Client: The target is a protein serine/threonine kinase from Neoptera, possibly just one domain of it.

Target sequence: MKIFIVALALIALAAAKPQDDKYTTKYDSVDIDEILKSERLFKNYYACLMDTGACTPDVNELKRVLPEALENNCAKCSEKQQNDSTKTIKFLTENKPEEWKALKAKYDPDNKYVEKYVADADKEGIKL

Starting nanobody: QVQLQESGGGLVQPGGSLRLSCAASGLTSKYYSIGWFRQAPGKEREFVAMIFLVGDFTDYADSVKGRFTISRDNGKNTVYLQMDSLKPEDTAVYYCAADFGFFDVNTATDDIDSWGQGTQVTVSS

Modelled complex:
Amino acid sequence: MKIFIVALALIALAAAKPQDDKYTTKYDSVDIDEILKSERLFKNYYACLMDTGACTPDVNELKRVLPEALENNCAKCSEKQQNDSTKTIKFLTENKPEEWKALKAKYDPDNKYVEKYVADADKEGIKL
Amino acid sequence: QVQLQESGGGLVQPGGSLRLSCAASGLTSKYYSIGWFRQAPGKEREFVAMIFLVGDFTDYADSVKGRFTISRDNGKNTVYLQMDSLKPEDTAVYYCAADFGFFDVNTATDDIDSWGQGTQVTVSS
């Protein structure tokens, strides 16, 4: 808390412009539970993420922002996007281990983000 | 329960046009596709076209690309298949279909829950 307050004061003295640019919320009406429970819709979205199938506009946006969101712990994500990401990772690790392994190999080939976030994931009961 | 009502089939000469309609009711989600399959005598039912209701994403079988156009009423679940430059090989019973996710040429028809009654399209001199 104390270190945090001091760091913010120093940033303010640098006269930095606000850079709070969130990802679009155009697709926040997505019902993640419906997607995860439908085998065909899950497979459609998974194939897009793996570059082996067609992409809808919402998954294209996910693919576009995913590298940055992994790097910054979803800092530009809406609250719904953060909650949906946590729910999706939990679903993948519990129910889709082969797909989870493939997605990690594609988007985290050096295991960098798994190592960065494992402590936070453990707090949520998620084994990355 | 999803219900699908087809219309617009008929007899047409080669090079002619038809427009099929499918009125869908009972959809409980926007994550449905509505699409068309067709079955010629002695052949398996095959994918023709689909529209995914999120973003109006469309796909077509290669054999109909550039000749058929799928569309829908904005904000409604009536889907149209405009069929131009019809050929005798397009002769088939055309079925409207609806289910979650995308359909394509690899979609097994056993995996699709909701079908219309079918409408005959005959392309003959």

Consultant: The structures, and every verdict on whether an edit helps, harms or preserves binding, are computed rather than measured.

Client: Numbering each chain sequentially, the first mutant gives the nanobody tyrosine in place of Phe57, histidine in place of Phe100, asparagine in place of Gly101 and valine in place of Thr107. What do the old residues touch?

Consultant: Phe57, in CDR2, rests on the target's Ala54 and Thr56. In CDR3, Phe100 lies against target Glu34 and Ser38 and makes a backbone hydrogen bond to Arg40, while Gly101 and Thr107 only graze the target. The mutant comes out far behind the starting design in the prediction, with no reliable binding position. More polar, crowded CDR3 contacts may be responsible, but no edit is isolated.

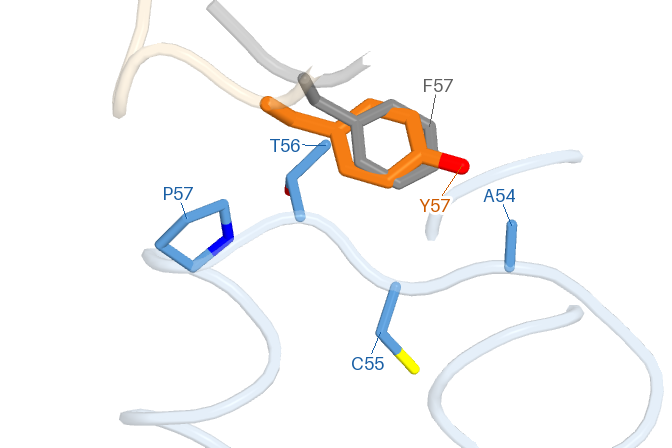
Tyrosine in place of Phe57 near target Ala54, Thr56 and Pro57, with the old side chain gray, the new one orange and target residues blue. Dashes in these pictures mark polar contacts in a single prediction; some don't hold up in repeat predictions, and the text doesn't count them.

Client: What about valine in place of Gly55, leucine in place of Asp99, tyrosine in place of Phe100 and serine in place of Gly101? Gly55, in CDR2, has no steady contact, and Asp99 forms a salt bridge with target Arg40.

Consultant: This comes out ahead in the prediction and becomes the best design so far. Val55 meets the target's Tyr27, Pro57 and Asp58. Tyr100 keeps the old ring's contacts, reaches Leu41 and hydrogen-bonds to Glu34, while Ser101 bonds to Asn44. Leu99 hardly reaches Arg40, but the binder's Asp113 takes over the salt bridge. The added packing and polar contacts plausibly outweigh the backbone bonds lost at binder Phe102 and Asp111.

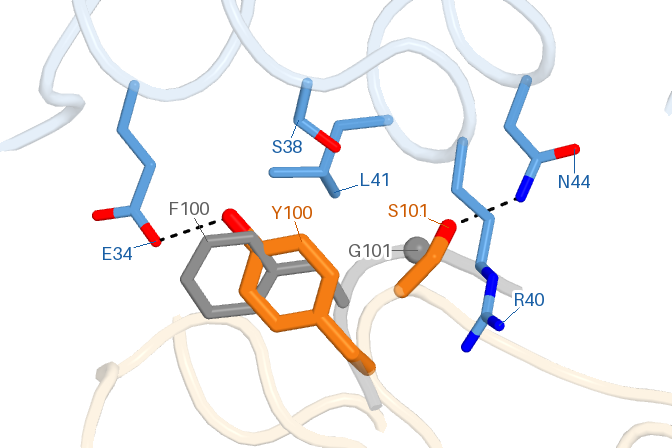
Tyrosine in place of Phe100 and serine in place of Gly101, with target Glu34, Arg40, Leu41 and Asn44.

Client: From there, take arginine in place of Lys30, tryptophan in place of Phe57, glutamine in place of Tyr100 and histidine in place of Ser101. Lys30, in CDR1, bonds to target Ser29's backbone, Phe57 covers Thr56 and Pro57, and the CDR3 pair contacts the stretch from Glu34 to Asn44.

Consultant: The prediction puts it far behind, without a dependable fit. Glutamine lacks a broad ring to lay on target Leu41, and histidine may be too large at 101.

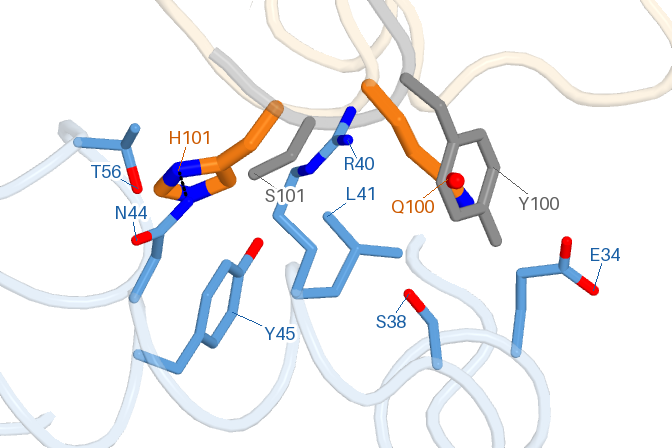
Glutamine in place of Tyr100 and histidine in place of Ser101, with target Glu34, Arg40, Leu41 and Asn44.

Client: And asparagine in place of Tyr31, tryptophan in place of Phe52, isoleucine in place of Phe57 and glycine in place of Asp111?

Consultant: Tyr31 bonds to target Asp31's backbone and nestles against Asp31, Glu34, Ile35 and Leu41. Phe52 touches Leu41 and Thr56, Phe57 touches Thr56 and Pro57, and Asp111 skims Arg40. The mutant comes out far behind, and its predicted placement is uncertain. Altering these aromatic residues together probably spoils the fit to the target's nonpolar patches.

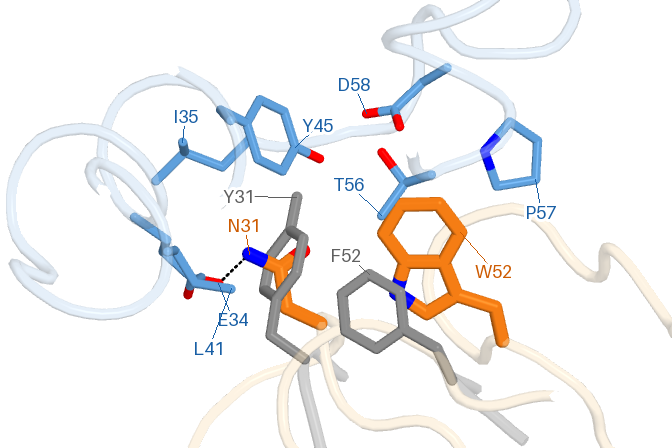
Asparagine in place of Tyr31 and tryptophan in place of Phe52, with target Glu34, Ile35, Leu41 and Thr56.

Client: Next is glutamine in place of Lys30, serine in place of Val55, proline in place of Leu99 and leucine in place of Phe102. Lys30 holds target Ser29, Val55 meets Tyr27, Pro57 and Asp58, Leu99 brushes Arg40, and Phe102 lies on Asn44, Tyr45 and Thr56.

Consultant: It lands far behind in the prediction, with no trustworthy arrangement. Serine offers less nonpolar surface than valine, and proline's rigid backbone could distort CDR3.

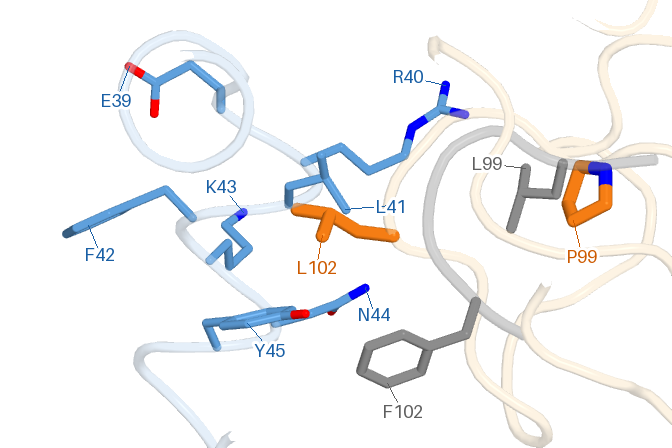
Leucine in place of Phe102 and proline in place of Leu99, laid onto the earlier design's pose near target Arg40, Asn44 and Tyr45.

Client: How about arginine in place of the binder's Ser29, glycine in place of Leu99, isoleucine in place of Tyr100 and asparagine in place of Ser101? Ser29 and Tyr100 hydrogen-bond to target Glu34, Ser101 bonds to Asn44, and Leu99 skims Arg40.

Consultant: Far behind is the predicted result, and no clear complex emerges. The edits remove the hydroxyls serving Glu34 and enlarge position 101, either of which might matter.

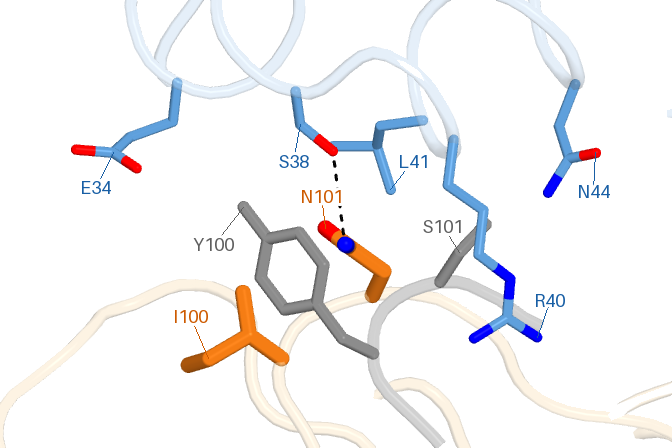
Asparagine in place of Ser101 and isoleucine in place of Tyr100, with target Glu34, Arg40, Leu41 and Asn44.

Client: Consider leucine in place of Phe52, aspartate in place of Phe57, aspartate in place of Leu99 and tyrosine in place of Ser101. The phenylalanines share target Thr56, Leu99 grazes Arg40, and Ser101 sits against Arg40, Leu41 and Asn44.

Consultant: This comes out far behind in the prediction, with no settled position. A charge at 57 seems ill suited to covering the target's Thr56 and Pro57, and tyrosine probably overfills serine's space.

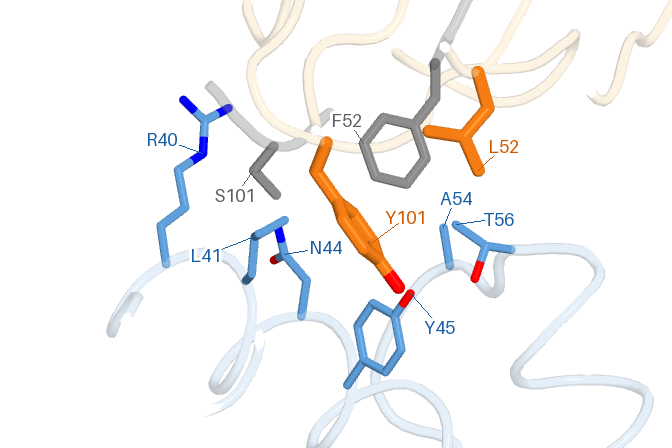
Tyrosine in place of Ser101 and leucine in place of Phe52, with target Leu41, Asn44 and Thr56.

Client: What does tyrosine in place of Phe57 do alone? The phenylalanine rests on target Thr56 and Pro57.

Consultant: It comes out ahead in the prediction, giving a new best design so far. Tyr57 touches the same residues and shows no new hydrogen bond, so the contacts don't explain the gain. It does suggest that the first mutant suffered from its other edits.

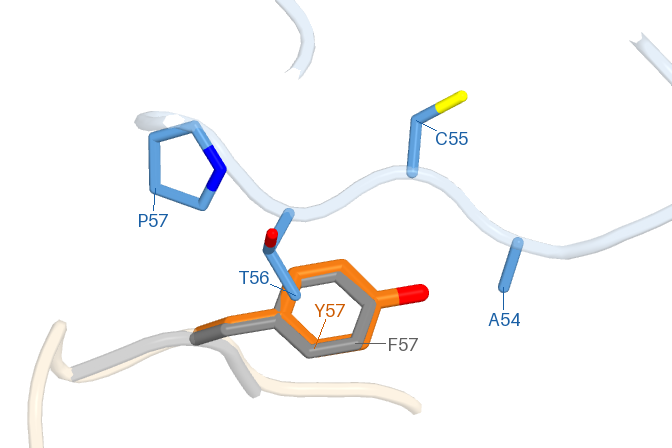
Tyrosine in place of Phe57, with target Ala54, Cys55, Thr56 and Pro57.

Client: And on that design, isoleucine in place of Asp113, the CDR3 residue that forms a salt bridge with target Arg40?

Consultant: The prediction places it behind. Ile113 makes no lasting contact. The binder's Asp111 picks up Arg40, but its Ser29 loses target Glu34 and its Tyr31 loses Ile35. Removing the charge may shift the nanobody enough to loosen CDR1.

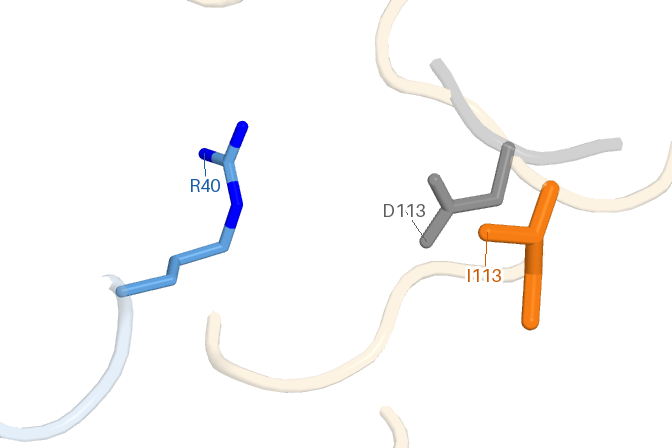
Isoleucine in place of Asp113, with target Arg40.

Client: Suppose the binder has leucine in place of Ser29, proline in place of Tyr31, phenylalanine in place of Tyr100 and lysine in place of Asp113. The first three all touch target Glu34, and Asp113 pairs with Arg40.

Consultant: That falls far behind in the prediction, and its placement is unreliable. Lysine could repel Arg40, while proline removes Tyr31's ring. Phenylalanine at 100 is unlikely to be the whole story, since the starting design has it.

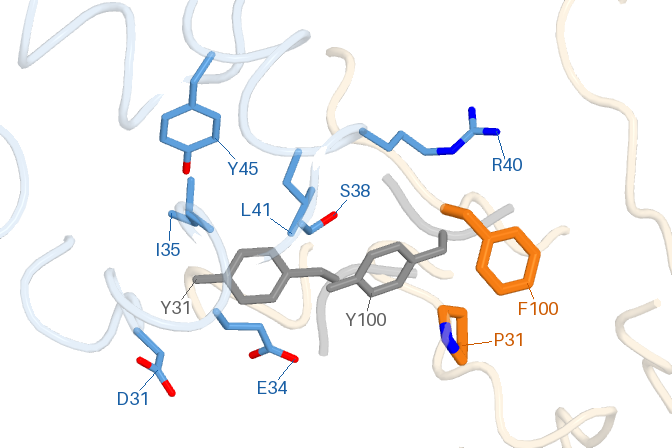
Phenylalanine in place of Tyr100 and proline in place of Tyr31, with target Asp31, Glu34, Ile35 and Leu41.

Client: Now take leucine in place of binder Ser29, alanine in place of Phe52, leucine in place of Phe102 and glutamine in place of Asp113. Ser29 bonds to target Glu34, both rings touch Thr56, and Asp113 holds Arg40.

Consultant: It comes out far behind, with no convincing predicted complex. Shrinking both rings may leave a gap over Thr56, just as the polar links weaken.

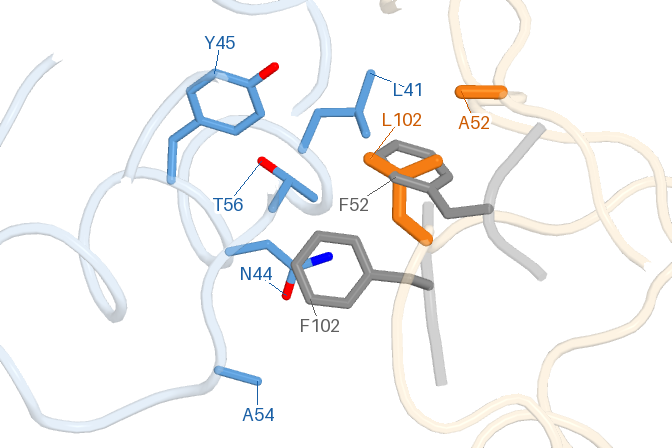
Leucine in place of Phe102 and alanine in place of Phe52, with target Leu41, Asn44, Tyr45 and Thr56.

Client: What of alanine in place of Val54, glycine in place of Ser101, methionine in place of Phe102 and arginine in place of Phe103? Val54 and Phe103 have no steady contact, Ser101 bonds to target Asn44, and Phe102 covers Asn44, Tyr45 and Thr56.

Consultant: Coming out ahead in the prediction, this is now the best design so far. Met102 lies on target Asn44 and Thr56 and makes a backbone hydrogen bond to Asn44. Gly101 only grazes the surface, and Ala54 and Arg103 stay clear. The salt bridge to Arg40 passes from Asp113 to Asp111. Glycine and flexible methionine may let CDR3 settle better, though the credit can't be divided.

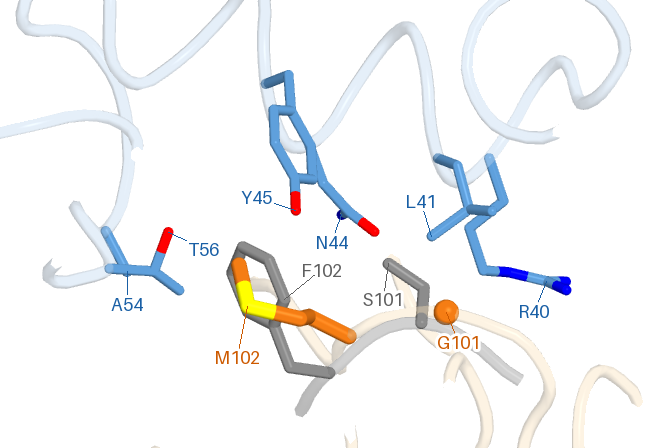
Methionine in place of Phe102 and glycine in place of Ser101, with target Leu41, Asn44, Tyr45 and Thr56.

Client: Building on that, there is alanine in place of Lys30, histidine in place of Tyr31, tryptophan in place of Phe52 and tryptophan in place of Asp111. The old residues respectively engage target Ser29, the Asp31 region, Leu41 and Thr56, and Arg40.

Consultant: The prediction leaves it far behind. Ala30 loses contact, His31 trades the target's Asp31 for a hydrogen bond to Glu34, and Trp52 exchanges Leu41 for Tyr45. Trp111 scarcely reaches Arg40, though Asp113 steps in. The loss of CDR1's bonds to the loop around target Ser29 is a plausible cause.

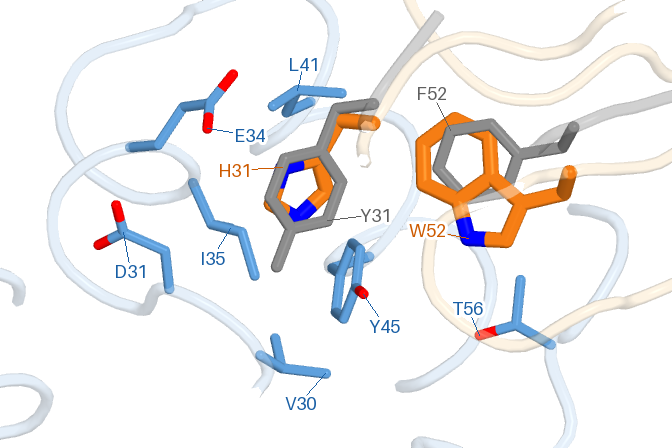
Histidine in place of Tyr31 and tryptophan in place of Phe52, with target Asp31, Glu34, Leu41 and Tyr45.

Client: How does it fare with proline in place of Tyr31, glutamine in place of Phe52, glutamate in place of Tyr100 and serine in place of Gly101? All three rings press on target Leu41, which Gly101 only brushes.

Consultant: It comes out far behind in the prediction, lacking any dependable fit. Leu41 loses its aromatic partners, and glutamate may repel target Glu34. Serine is a weaker suspect, having been tolerated earlier.

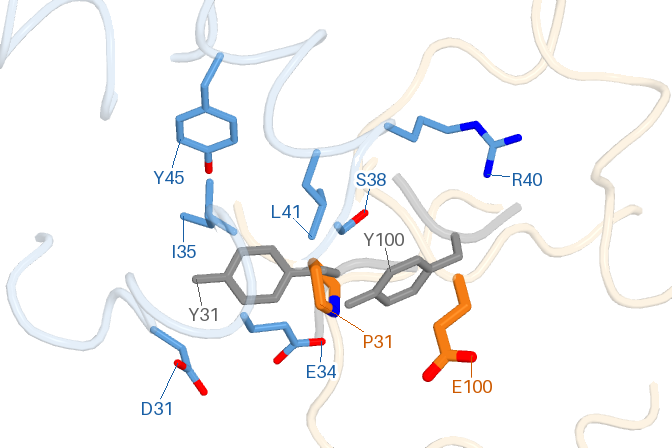
Proline in place of Tyr31 and glutamate in place of Tyr100, laid onto the earlier design's pose near target Glu34, Ile35 and Leu41.

Client: And phenylalanine in place of Tyr31, tyrosine in place of Phe52, histidine in place of Tyr57 and glutamine in place of Leu99? Tyr31 bonds to target Asp31's backbone, Phe52 touches Leu41 and Thr56, Tyr57 touches Ala54 and Thr56, and Leu99 leans on Arg40.

Consultant: This one is behind in the prediction. Phe31 keeps its packing but loses the hydrogen bond, and Lys30 lets go of target Ser29. Tyr52 bonds to Tyr45 but leaves Leu41, His57 shifts toward Pro57, and Gln99 hardly meets Arg40. Retaining rings perhaps limits the damage.

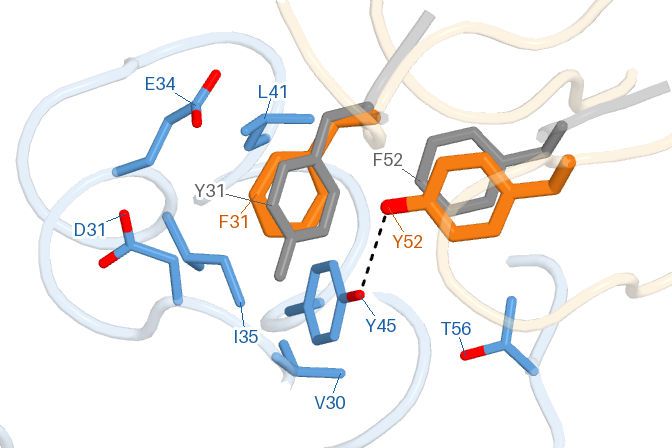
Phenylalanine in place of Tyr31 and tyrosine in place of Phe52, with target Asp31, Ile35, Leu41 and Tyr45.

Client: What about leucine in place of Tyr31, tyrosine in place of Phe52, glycine in place of Val55 and phenylalanine in place of Met102? Tyr31 spans target Asp31, Glu34, Ile35 and Leu41, and the others all touch Thr56.

Consultant: In the prediction it comes out far behind. Leu31 reaches only target Glu34 and Leu41, Tyr52 swaps its packing for a bond to Tyr45, and Gly55 merely grazes Tyr27. Phe102 keeps methionine's contacts and adds Tyr45, so thinner packing in CDR1 and CDR2 is the likelier cause.

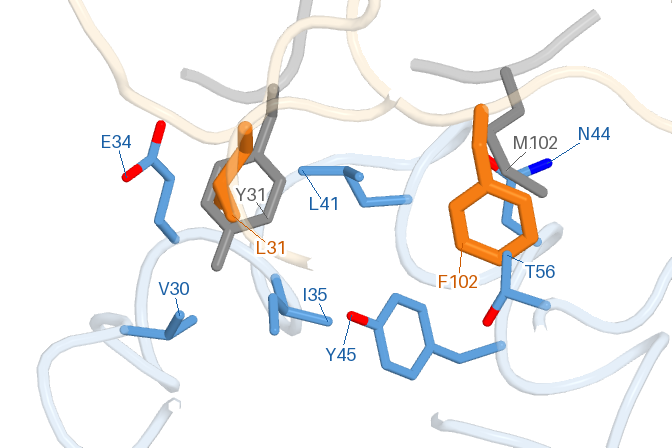
Leucine in place of Tyr31 and phenylalanine in place of Met102, with target Glu34, Leu41, Asn44 and Tyr45.

Client: Then there is isoleucine in place of Val55, proline in place of Leu99, phenylalanine in place of Tyr100 and histidine in place of Asp111. Val55 covers target Thr56 through Asp58, the others contact Arg40, and Tyr100 also bonds to Glu34.

Consultant: The mutant comes out far behind, its predicted position uncertain. Proline may bend CDR3, while the hydroxyl facing Glu34 and a charge facing Arg40 both disappear.

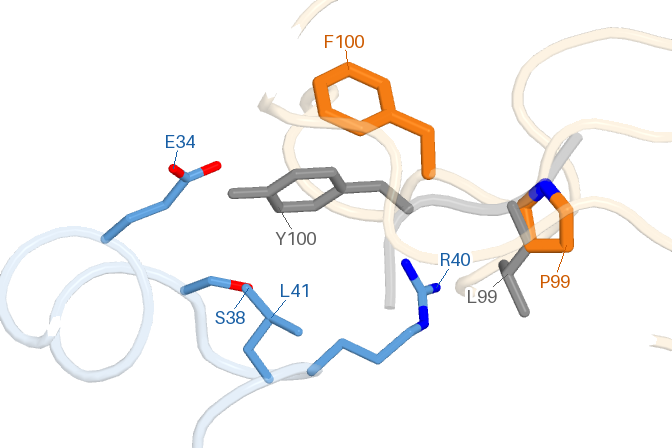
Phenylalanine in place of Tyr100 and proline in place of Leu99, laid onto the earlier design's pose near target Glu34, Arg40 and Leu41.

Client: Which design is best overall?

Consultant: The one carrying Ala54, Val55, Tyr57, Leu99, Tyr100, Met102 and Arg103, with Gly101 restored. It comes out far ahead of the start in the prediction, with a confidently modelled interface.

Final sequence: QVQLQESGGGLVQPGGSLRLSCAASGLTSKYYSIGWFRQAPGKEREFVAMIFLAVDYTDYADSVKGRFTISRDNGKNTVYLQMDSLKPEDTAVYYCAALYGMRDVNTATDDIDSWGQGTQVTVSS

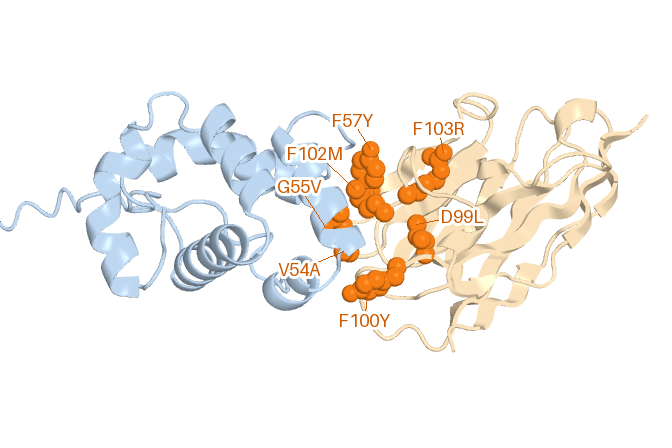
The final complex, with the target pale blue, the binder pale orange and side chains that differ from the start as orange spheres.

Client: So what does this target want from a binder?

Consultant: The predictions favor aromatic rings around the target's Leu41: binder Tyr31, Phe52 and Tyr100, with the tyrosines also bonding to target Asp31 and Glu34. The binder's Ser29 and Lys30 add hydrogen bonds to target Glu34 and Ser29. Over the target's Thr56 loop, they favor nonpolar Val55 and the ring of Tyr57, with Met102 reaching across to Asn44. Position 101 appears to need glycine or serine, and target Arg40 an aspartate partner at 111 or 113.

They disfavor stripping those rings, bulk at 101, proline at 31 or 99, and like charges facing target Glu34 or Arg40. Only Tyr57 and Asp113 are supported by single edits, so the rest is inferred from edits made together.